The binder covered a mixed surface on a zinc-binding CMP/dCMP deaminase from Halomicrobium: a largely nonpolar helical patch, bordered by loops bearing aspartates, arginines and an exposed leucine.

Target sequence: MADPDFEEFDHERHVQSAIDLARAAADRGDRPFGSVLVRDDEQIAAASNRVVTEDDLRRHPELDLALAAERSYTPEERARTVMYTSTEPCPMCAGGLRSVGLGRIVYSVGGDEIHEFTGGEPTVRSGAILDGVTDVTGPVCHEAGLAVHEAFDW

Starting binder, an 84-residue minibinder with three helices: MSRKERNYEAMRDMLEDLIEDQREALEAIRSEGDEDSPERRRRLRNIRAAIQFFEEFLERLERAYEEIDDDEEFFEFLARLFPN

This is the structural model for those sequences.
Amino acid sequence: MADPDFEEFDHERHVQSAIDLARAAADRGDRPFGSVLVRDDEQIAAASNRVVTEDDLRRHPELDLALAAERSYTPEERARTVMYTSTEPCPMCAGGLRSVGLGRIVYSVGGDEIHEFTGGEPTVRSGAILDGVTDVTGPVCHEAGLAVHEAFDW
Amino acid sequence: MSRKERNYEAMRDMLEDLIEDQREALEAIRSEGDEDSPERRRRLRNIRAAIQFFEEFLERLERAYEEIDDDEEFFEFLARLFPN
């Protein structure tokens, strides 16, 4: 099996798609978070935050996509899949992603930055939770990702 | 079931599953052998930090459930703990 060539994917395009989903969630009345799954440089799934409109604190895009990936893809297919996400997965989402075994996660806004908008405390980073399982990298399209949070009425 | 109770139970169940998953990961690292390396020490440190975080969050969830009567206030409190 040839190694996936994630470096050849169009990271900025896919992160921008996640950011667009985050903006759509905010427009709908949900929190401003979006994520996509990409394999072979093609988007294969998308989700946005539904916490408010579904009244379920677990409805983060990363968790929705984690469940979808486990149901739809083999472990080999998941290892060739990259998640692009507008904000680094929180610890809850990172925990849920461990069993999925994605090849990589690429974020726009880091977890060390998001608490400045929410007023929360610093949290354990997703890269620590996913250590040995999935590479977590970022930032990508950082200005655009931040702008969504700056515009949101927290 | 109230909105507060529904969200509490959902989050509690999720956190309990996450804690168990991290403990299984910890045991898996221990069963790989006793070789001491910077990588093994890092992996153990990271798993223990994750367990501690989820256990502390579960404790905060339990306290909030007992102390915050209002459904909307409870929801907003928890939504801020995991914003993304």
């Amino acid at each position: 099996m040839a190694d996936p060539d994630f470096e050849e994917f169009d990271h900025e395009r896919h992160v921008q798609s996640a950011i667009d989903l985050a903006r759509a969630a905010a427009d709908r009345g949900d929190r401003p978070f979006g994520s996509v799954l990409v394999r072979d440089d093609e988007q294969i799934a998308a989700a946005s935050n539904r916490v408010v409109t579904e009244d379920d604190l677990r409805r983060h895009p990363e968790l929705d996509l984690a469940l979808a990936a486990e149901r739809s893809y083999t472990p080999e297919e998941r290892a060739r899949t990259v998640m692009y996400t507008s904000t680094e997965p929180c610890p809850m989402c990172a925990g849920g992603l461990r069993s999925v075994g994605l090849g990589r996660i690429v974020y726009s806004v880091g977890g060390d930055e998001i608490h400045e908008f929410t007023g929360g405390e610093p949290t354990v980073r997703s890269g620590a939770i996913l250590d040995g399982v999935t590479d977590v990298t970022g930032p990508v399209c950082h200005e655009a990702g931040l702008a969504v949070h700056e515009a949101f009425d927290w | 079931m109230s909105r507060k109770e529904r969200n509490y139970e959902a989050m509690r169940d999720m956190l309990e599953d996450l804690i168990e998953d991290q403990r299984e990961a910890l045991e898996a690292i221990r069963s790989e052998g006793d070789e001491d390396s910077p990588e093994r020490r890092r992996r153990l440190r990271n798993i223990r930090a994750a367990i501690q975080f989820f256990e502390e969050f579960l404790e905060r969830l339990e306290r909030a459930y007992e102390e915050i009567d209002d459904d909307e206030e409870f929801f907003e409190f928890l939504a801020r703990l995991f914003p993304n």

All structures were computed, and each change in binding is a model's prediction about the interface rather than a measurement. Every mutant was built on and compared with the baseline, the best design up to that point. Swaps always refer to binder residues.

The first mutant, Arg6→Phe, Arg42→Lys and Arg43→Gly, left predicted binding about level. Phe6 traded a salt bridge and backbone hydrogen bond with target Asp55 for packing on neighboring Asp56. Lys42 kept its charge but only grazed target Asp131, as did Gly43. Neither lost salt bridge seemed essential, and the baseline stayed.

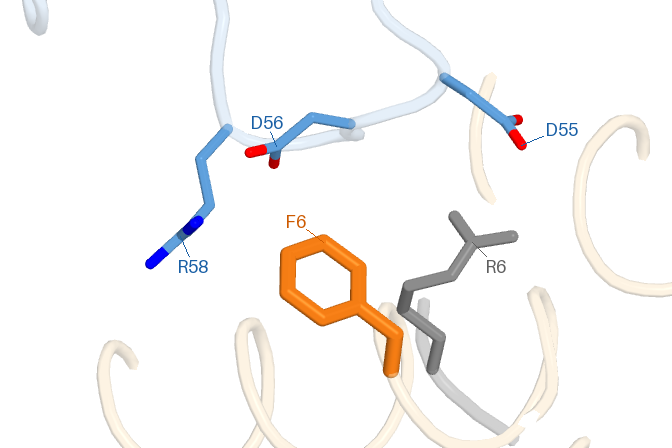
Arg6→Phe near target Asp55, Asp56 and Arg58, with the old side chain gray, the new one orange and target residues blue. Throughout, dashed lines are the polar contacts of just the one model drawn; some don't hold up in repeat predictions, and the text doesn't count them.

Asn46→Asp with Leu78→Gln brought a large predicted loss. Asp46 gave up the hydrogen bond to target Asp131 and put like charges close together, although binder Arg43 formed a salt bridge there. Gln78 still met target Leu57, but set a polar amide against a hydrocarbon. Either mismatch could have been responsible.

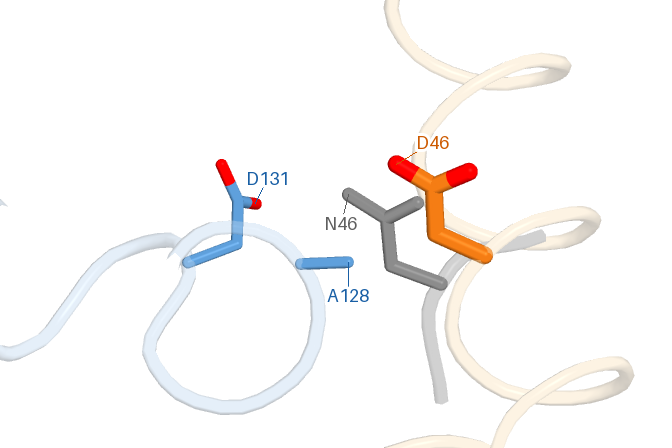
Asn46→Asp beside target Ala128 and Asp131.

Arg3→Asn, Arg6→Asn and Phe75→Tyr together gave a predicted loss. The short, neutral asparagines lost their salt bridges to target Asp55. Tyr75 hydrogen-bonded to the backbone of target Val51 but no longer packed on Val52 or Asp55. The new bond apparently could not offset the thinner coverage of this loop.

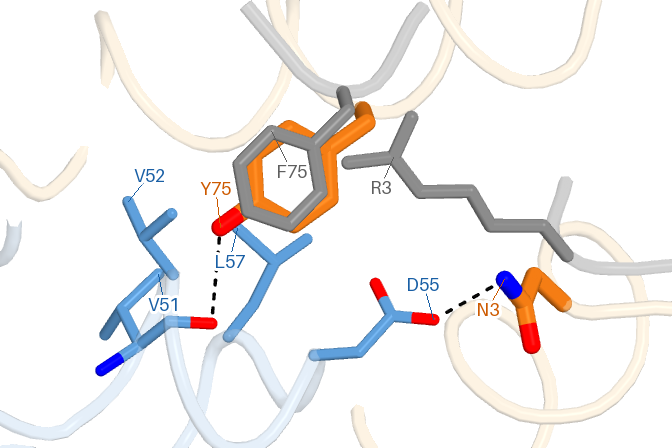
Phe75→Tyr and Arg3→Asn around target Val51, Val52, Asp55 and Leu57.

Combining Glu9→Leu, Asn46→Asp and Asn84→Tyr also ended in a predicted loss. Position 9 made no lasting contact either way. Tyr84 extended its packing from target Phe33 to Cys90 and Ile114, with hydrogen bonds to Thr123 and the His60 backbone. Asp46 again lacked the bond to target Asp131 and may have masked any benefit.

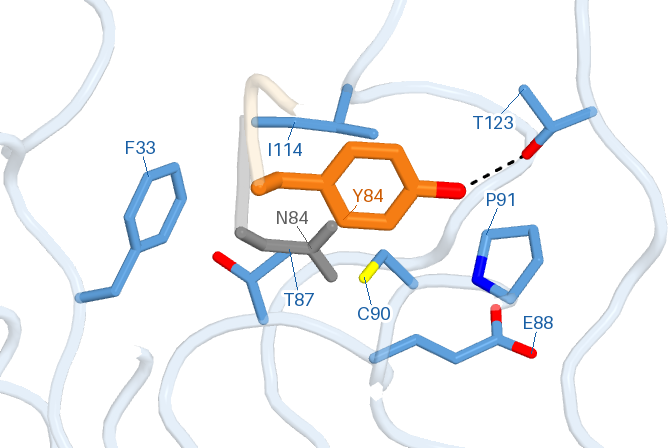
Asn84→Tyr among target Phe33, Cys90, Ile114 and Thr123.

With Arg6→Trp, Arg43→His and Pro83→Phe, predicted binding hardly moved. Trp6 lay against target Asp56, as Phe6 had, and His43 hydrogen-bonded to target Asp131. Phe83 left target Ile114 and Thr118 for Cys90. These exchanges may have balanced out, and none was kept.

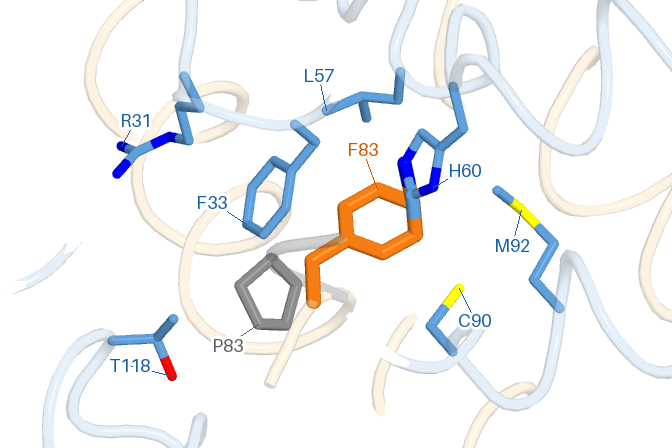
Pro83→Phe near target Cys90 and Thr118.

Asn46→Phe and Ile47→Trp produced a large predicted loss. Phe46 covered target Ala128 and Asp131 but could not donate the hydrogen bond that asparagine had. Trp47 packed against target Arg98, which isoleucine had only brushed. A carboxylate left without its partner, or crowding by the rings, could explain the result.

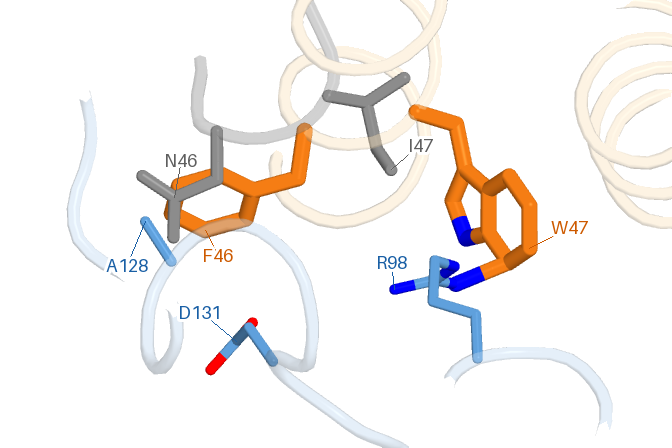
Asn46→Phe and Ile47→Trp facing target Arg98, Ala128 and Asp131.

For Ala25→Lys, Ala50→His and Ala79→Glu, the predicted loss was again large. Lys25 stayed peripheral, Glu79 added a salt bridge to target Arg31, and His50 reached target Arg98 and Ile129, bonding to the latter's backbone. Yet binder Leu18 came off target Met92, and binder Asn46 off target Ala128. Extra bulk at position 50 may have unseated the helices.

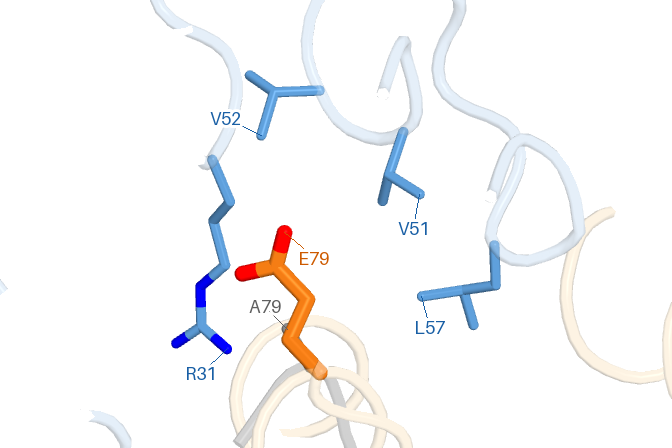
Ala79→Glu beside target Arg31 and Val51.

The mutant carrying Arg6→Ala, Arg42→Thr and Asn84→Val showed a large predicted loss. Val84 still packed on target Phe33, but Ala6 and Thr42 lost steady contact with target Asp55 and Asp131. Those salt bridges had been expendable in the first mutant, so the damage may have come from leaving nothing in their place, or from the valine.

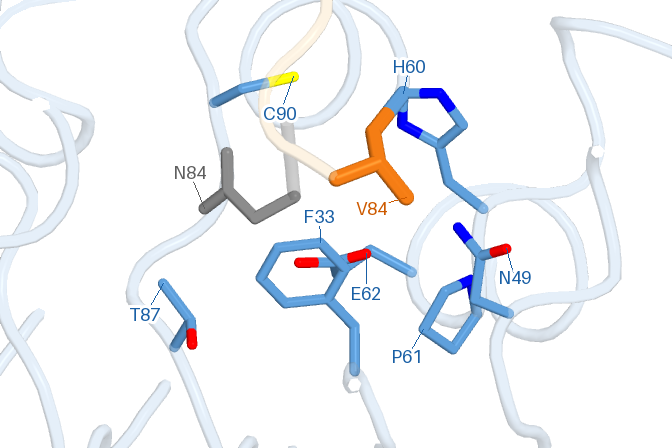
Asn84→Val near target Phe33, His60 and Cys90.

Ile47→Gln, Phe54→Val and Phe75→Tyr led to a large predicted loss. Gln47 remained marginal, Val54 fell short of target Pro91, and Tyr75 retained only target Leu57. Binder Leu18 also slipped off target Met92. Reduced nonpolar packing at both the central patch and the flanking loop was the likely cause.

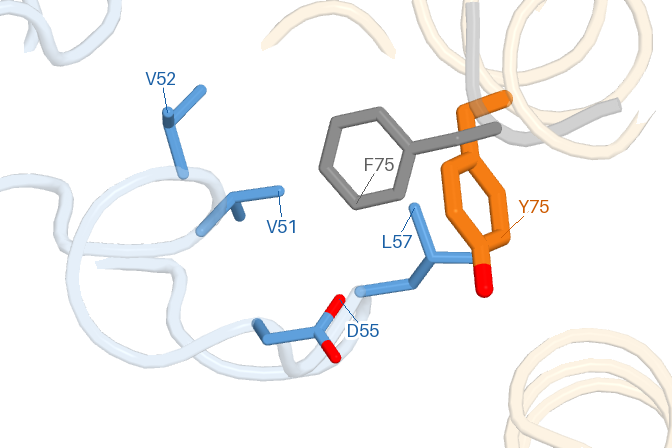
Phe75→Tyr near target Val51, Val52, Asp55 and Leu57.

Met14→His and Arg43→Ser came with a large predicted loss. His14 kept methionine's contacts with target Leu63 and Met92 and bonded to the Met92 backbone, but lost Arg58. Position 43 was peripheral and had tolerated glycine, so suspicion fell on the histidine, a rigid polar ring replacing a flexible nonpolar chain.

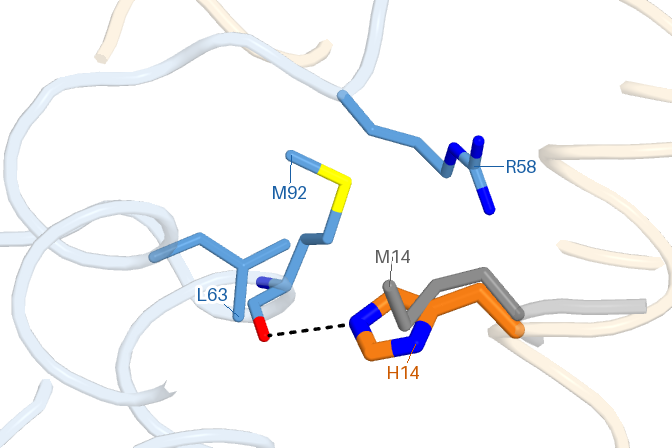
Met14→His among target Arg58, Leu63 and Met92.

Leu18→Tyr with Gln22→Met yielded a predicted gain. Tyr18 preserved the packing on target Met92 and Gly95, extended it to Gly96, and hydrogen-bonded to the backbones of Met92 and Gly96. Glycines leave room for a ring and expose the main chain to a hydroxyl. Met22 settled on target Arg98, which also gained a salt bridge from binder Asp21, while binder Ala50 and Phe54 closed onto target Ile129. The pair shared the credit and entered the baseline.

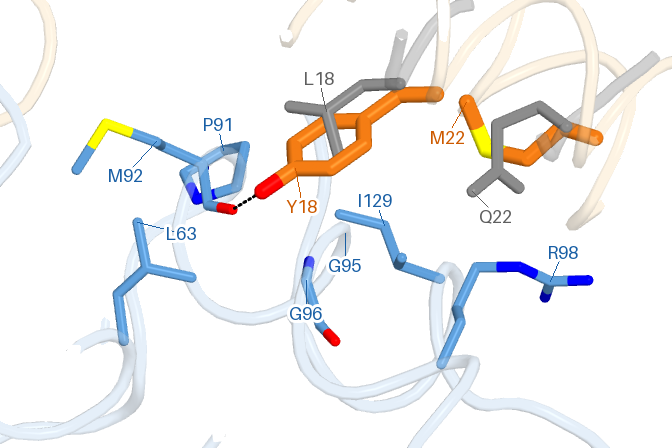
Leu18→Tyr and Gln22→Met along target Met92, Gly95, Gly96 and Arg98.

Tyr18→Asn, Arg43→Leu and Glu73→Gly made little predicted difference. Asn18 lost the backbone bonds and held only target Gly95, but binder Leu15, Phe54 and Phe57 took up packing on target Met92. Leu43 rested on target Asp131, and position 73 had no steady contact. Tyrosine therefore looked replaceable when neighbors compensated, though the baseline retained it.

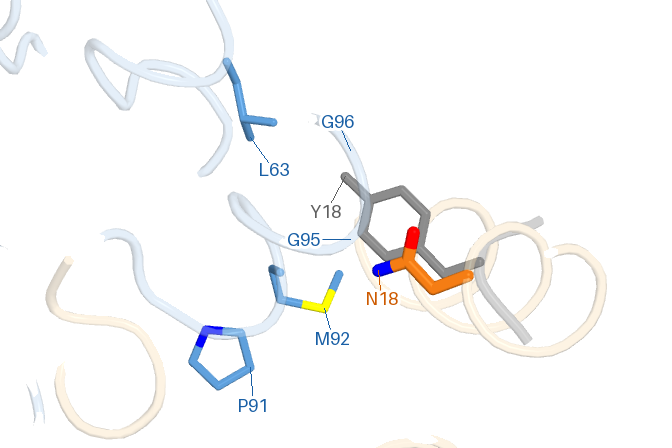
Tyr18→Asn near target Met92, Gly95 and Gly96.

Phe53→Leu, Phe82→Ile and Asn84→Met registered neither a predicted gain nor a loss. Leu53 let go of target Thr123 but kept Pro91 and Val124, while Ile82 kept only target Met92. Met84 lost a hydrogen bond to the target Glu88 backbone but spread along Thr87 through Cys90. Smaller nonpolar residues seemed adequate in this combination.

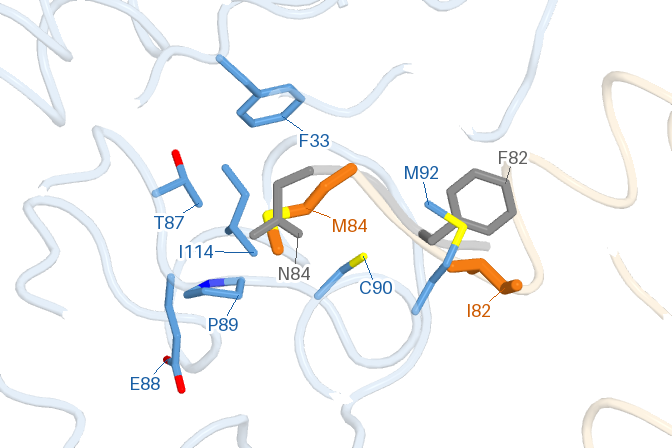
Asn84→Met and Phe82→Ile near target Phe33, Thr87, Cys90 and Met92.

After Phe54→Leu and Phe82→Leu, predicted binding was essentially unchanged. Leu54 lost target Ile129 and scarcely reached Pro91. Leu82, however, picked up target Pro91 while holding Cys90 and Met92, perhaps covering for the missing ring. The baseline kept both phenylalanines.

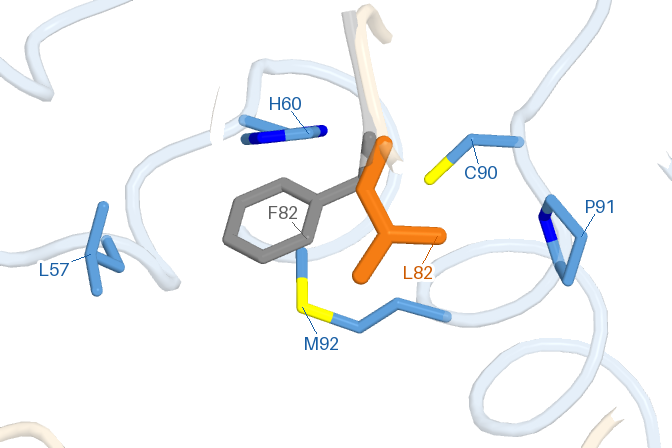
Phe82→Leu against target Cys90, Pro91 and Met92.

Met22→Gln and Arg42→His resulted in a predicted loss. Gln22 still lay on target Arg98, but binder Ala50 parted from target Ile129, and His42 could not sustain the salt bridge to target Asp131. Because Lys42 had been tolerated without that bridge, losing the methionine or the positive charge itself seemed more likely to matter.

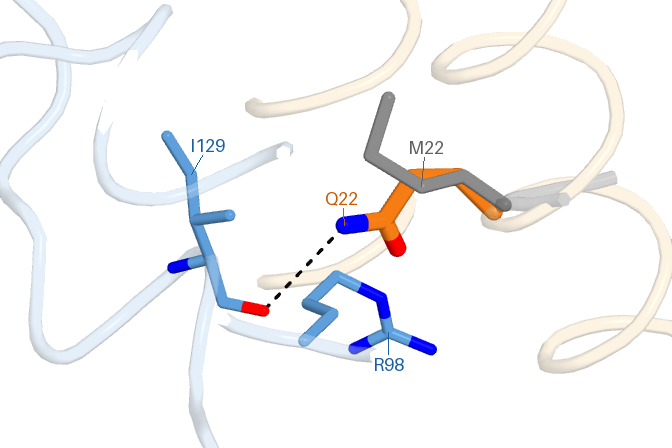
Met22→Gln beside target Arg98 and Ile129.

Arg3→His with Asn7→Lys was neutral in the prediction. His3 exchanged a salt bridge for a hydrogen bond to target Asp55. Lys7 left target Leu57 and formed its own bridge to Asp55, while binder Arg6 lost one. The aspartate appeared to accept partners from several positions, with no net advantage here.

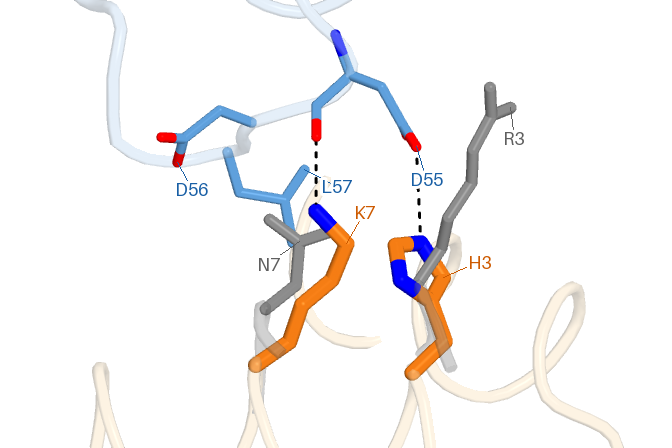
Asn7→Lys and Arg3→His around target Asp55 and Leu57.

Asn7→His, Phe57→Leu and Ala79→Gln delivered a predicted gain. His7 gave up asparagine's bond to the target Leu57 backbone but kept the packing, and bonded to both the side chain and backbone of target Asp55. Its ring could thus serve polar and nonpolar neighbors at once. Gln79 traded a backbone bond to target Arg31 for packing on Val51, and binder position 57 had no steady contact before or after. No swap was tested alone, and all three joined the baseline.

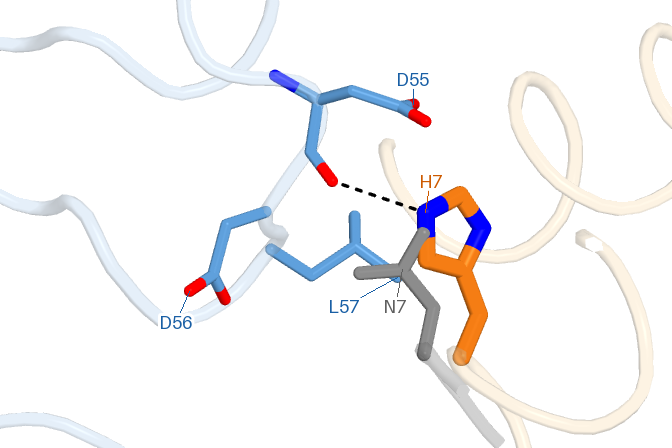
Asn7→His beside target Asp55, Asp56 and Leu57.

Phe54→Leu with Leu78→Lys caused a large predicted loss. Leu54 again drew back from target Pro91 and Ile129, while Lys78 brought a charge against target Leu57. Leu54 had been tolerated earlier, albeit alongside Leu82, and Gln78 had also accompanied a large loss, so position 78 was the stronger suspect.

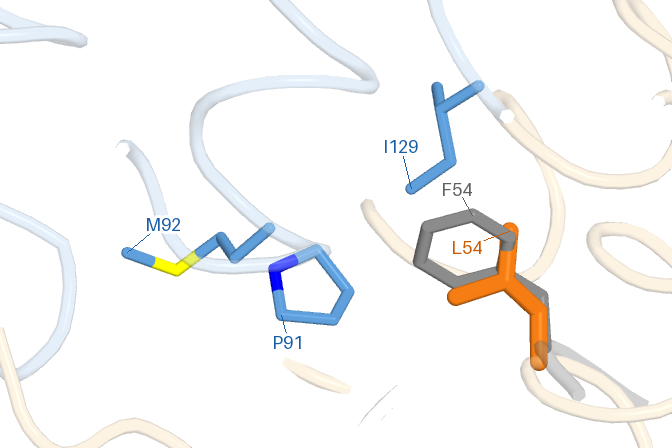
Phe54→Leu near target Pro91, Met92 and Ile129.

The best design carried Asn7→His, Leu18→Tyr, Gln22→Met, Phe57→Leu and Ala79→Gln. It showed a large predicted gain over the start, with a confidently modelled interface.

Final sequence: MSRKERHYEAMRDMLEDYIEDMREALEAIRSEGDEDSPERRRRLRNIRAAIQFFEELLERLERAYEEIDDDEEFFEFLQRLFPN

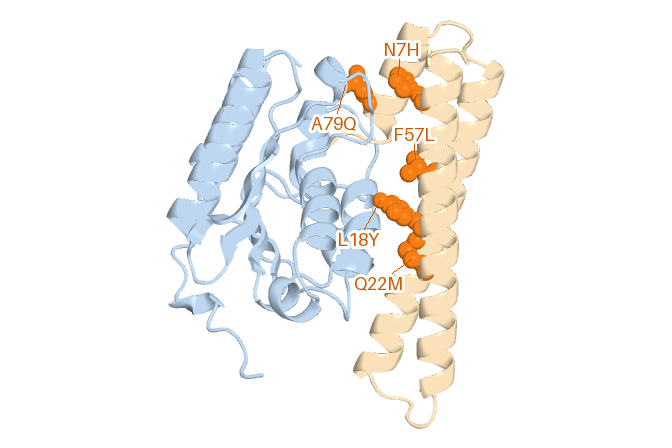
The final complex, with the target pale blue, the binder pale orange and side chains that differ from the start as orange spheres.

Although swaps were only assessed in groups, the predictions favored nonpolar cover over target Pro91, Met92 and Ile129, supplied by binder Met14, Ala50, Phe53, Phe54 and Phe82. Leucine was tolerated at 53, 54 and 82 in some combinations. Beside this core, they favored Tyr18 over the target's glycines together with Met22 on target Arg98, though position 18 had some latitude. Target Val51 and Leu57 were best served by binder Phe75, Leu78 and Gln79, and the binder's tail rested on target Phe33 and Cys90, where several side chains could fit.

At the edges, the predictions favored hydrogen-bond donors and positive charges facing the aspartates: binder Arg3, Arg6 and His7 at target Asp55, and binder Arg42 and Asn46 at target Asp131. Individual salt bridges could be traded, but shortening several of these side chains at once went with losses. Other changes to avoid, on this evidence, were aspartate or phenylalanine at binder position 46, histidine at 14 or 50, valine at 54, tyrosine at 75, and polar or charged residues at 78. New hydrogen bonds seldom appeared to pay when they came at the expense of existing nonpolar packing.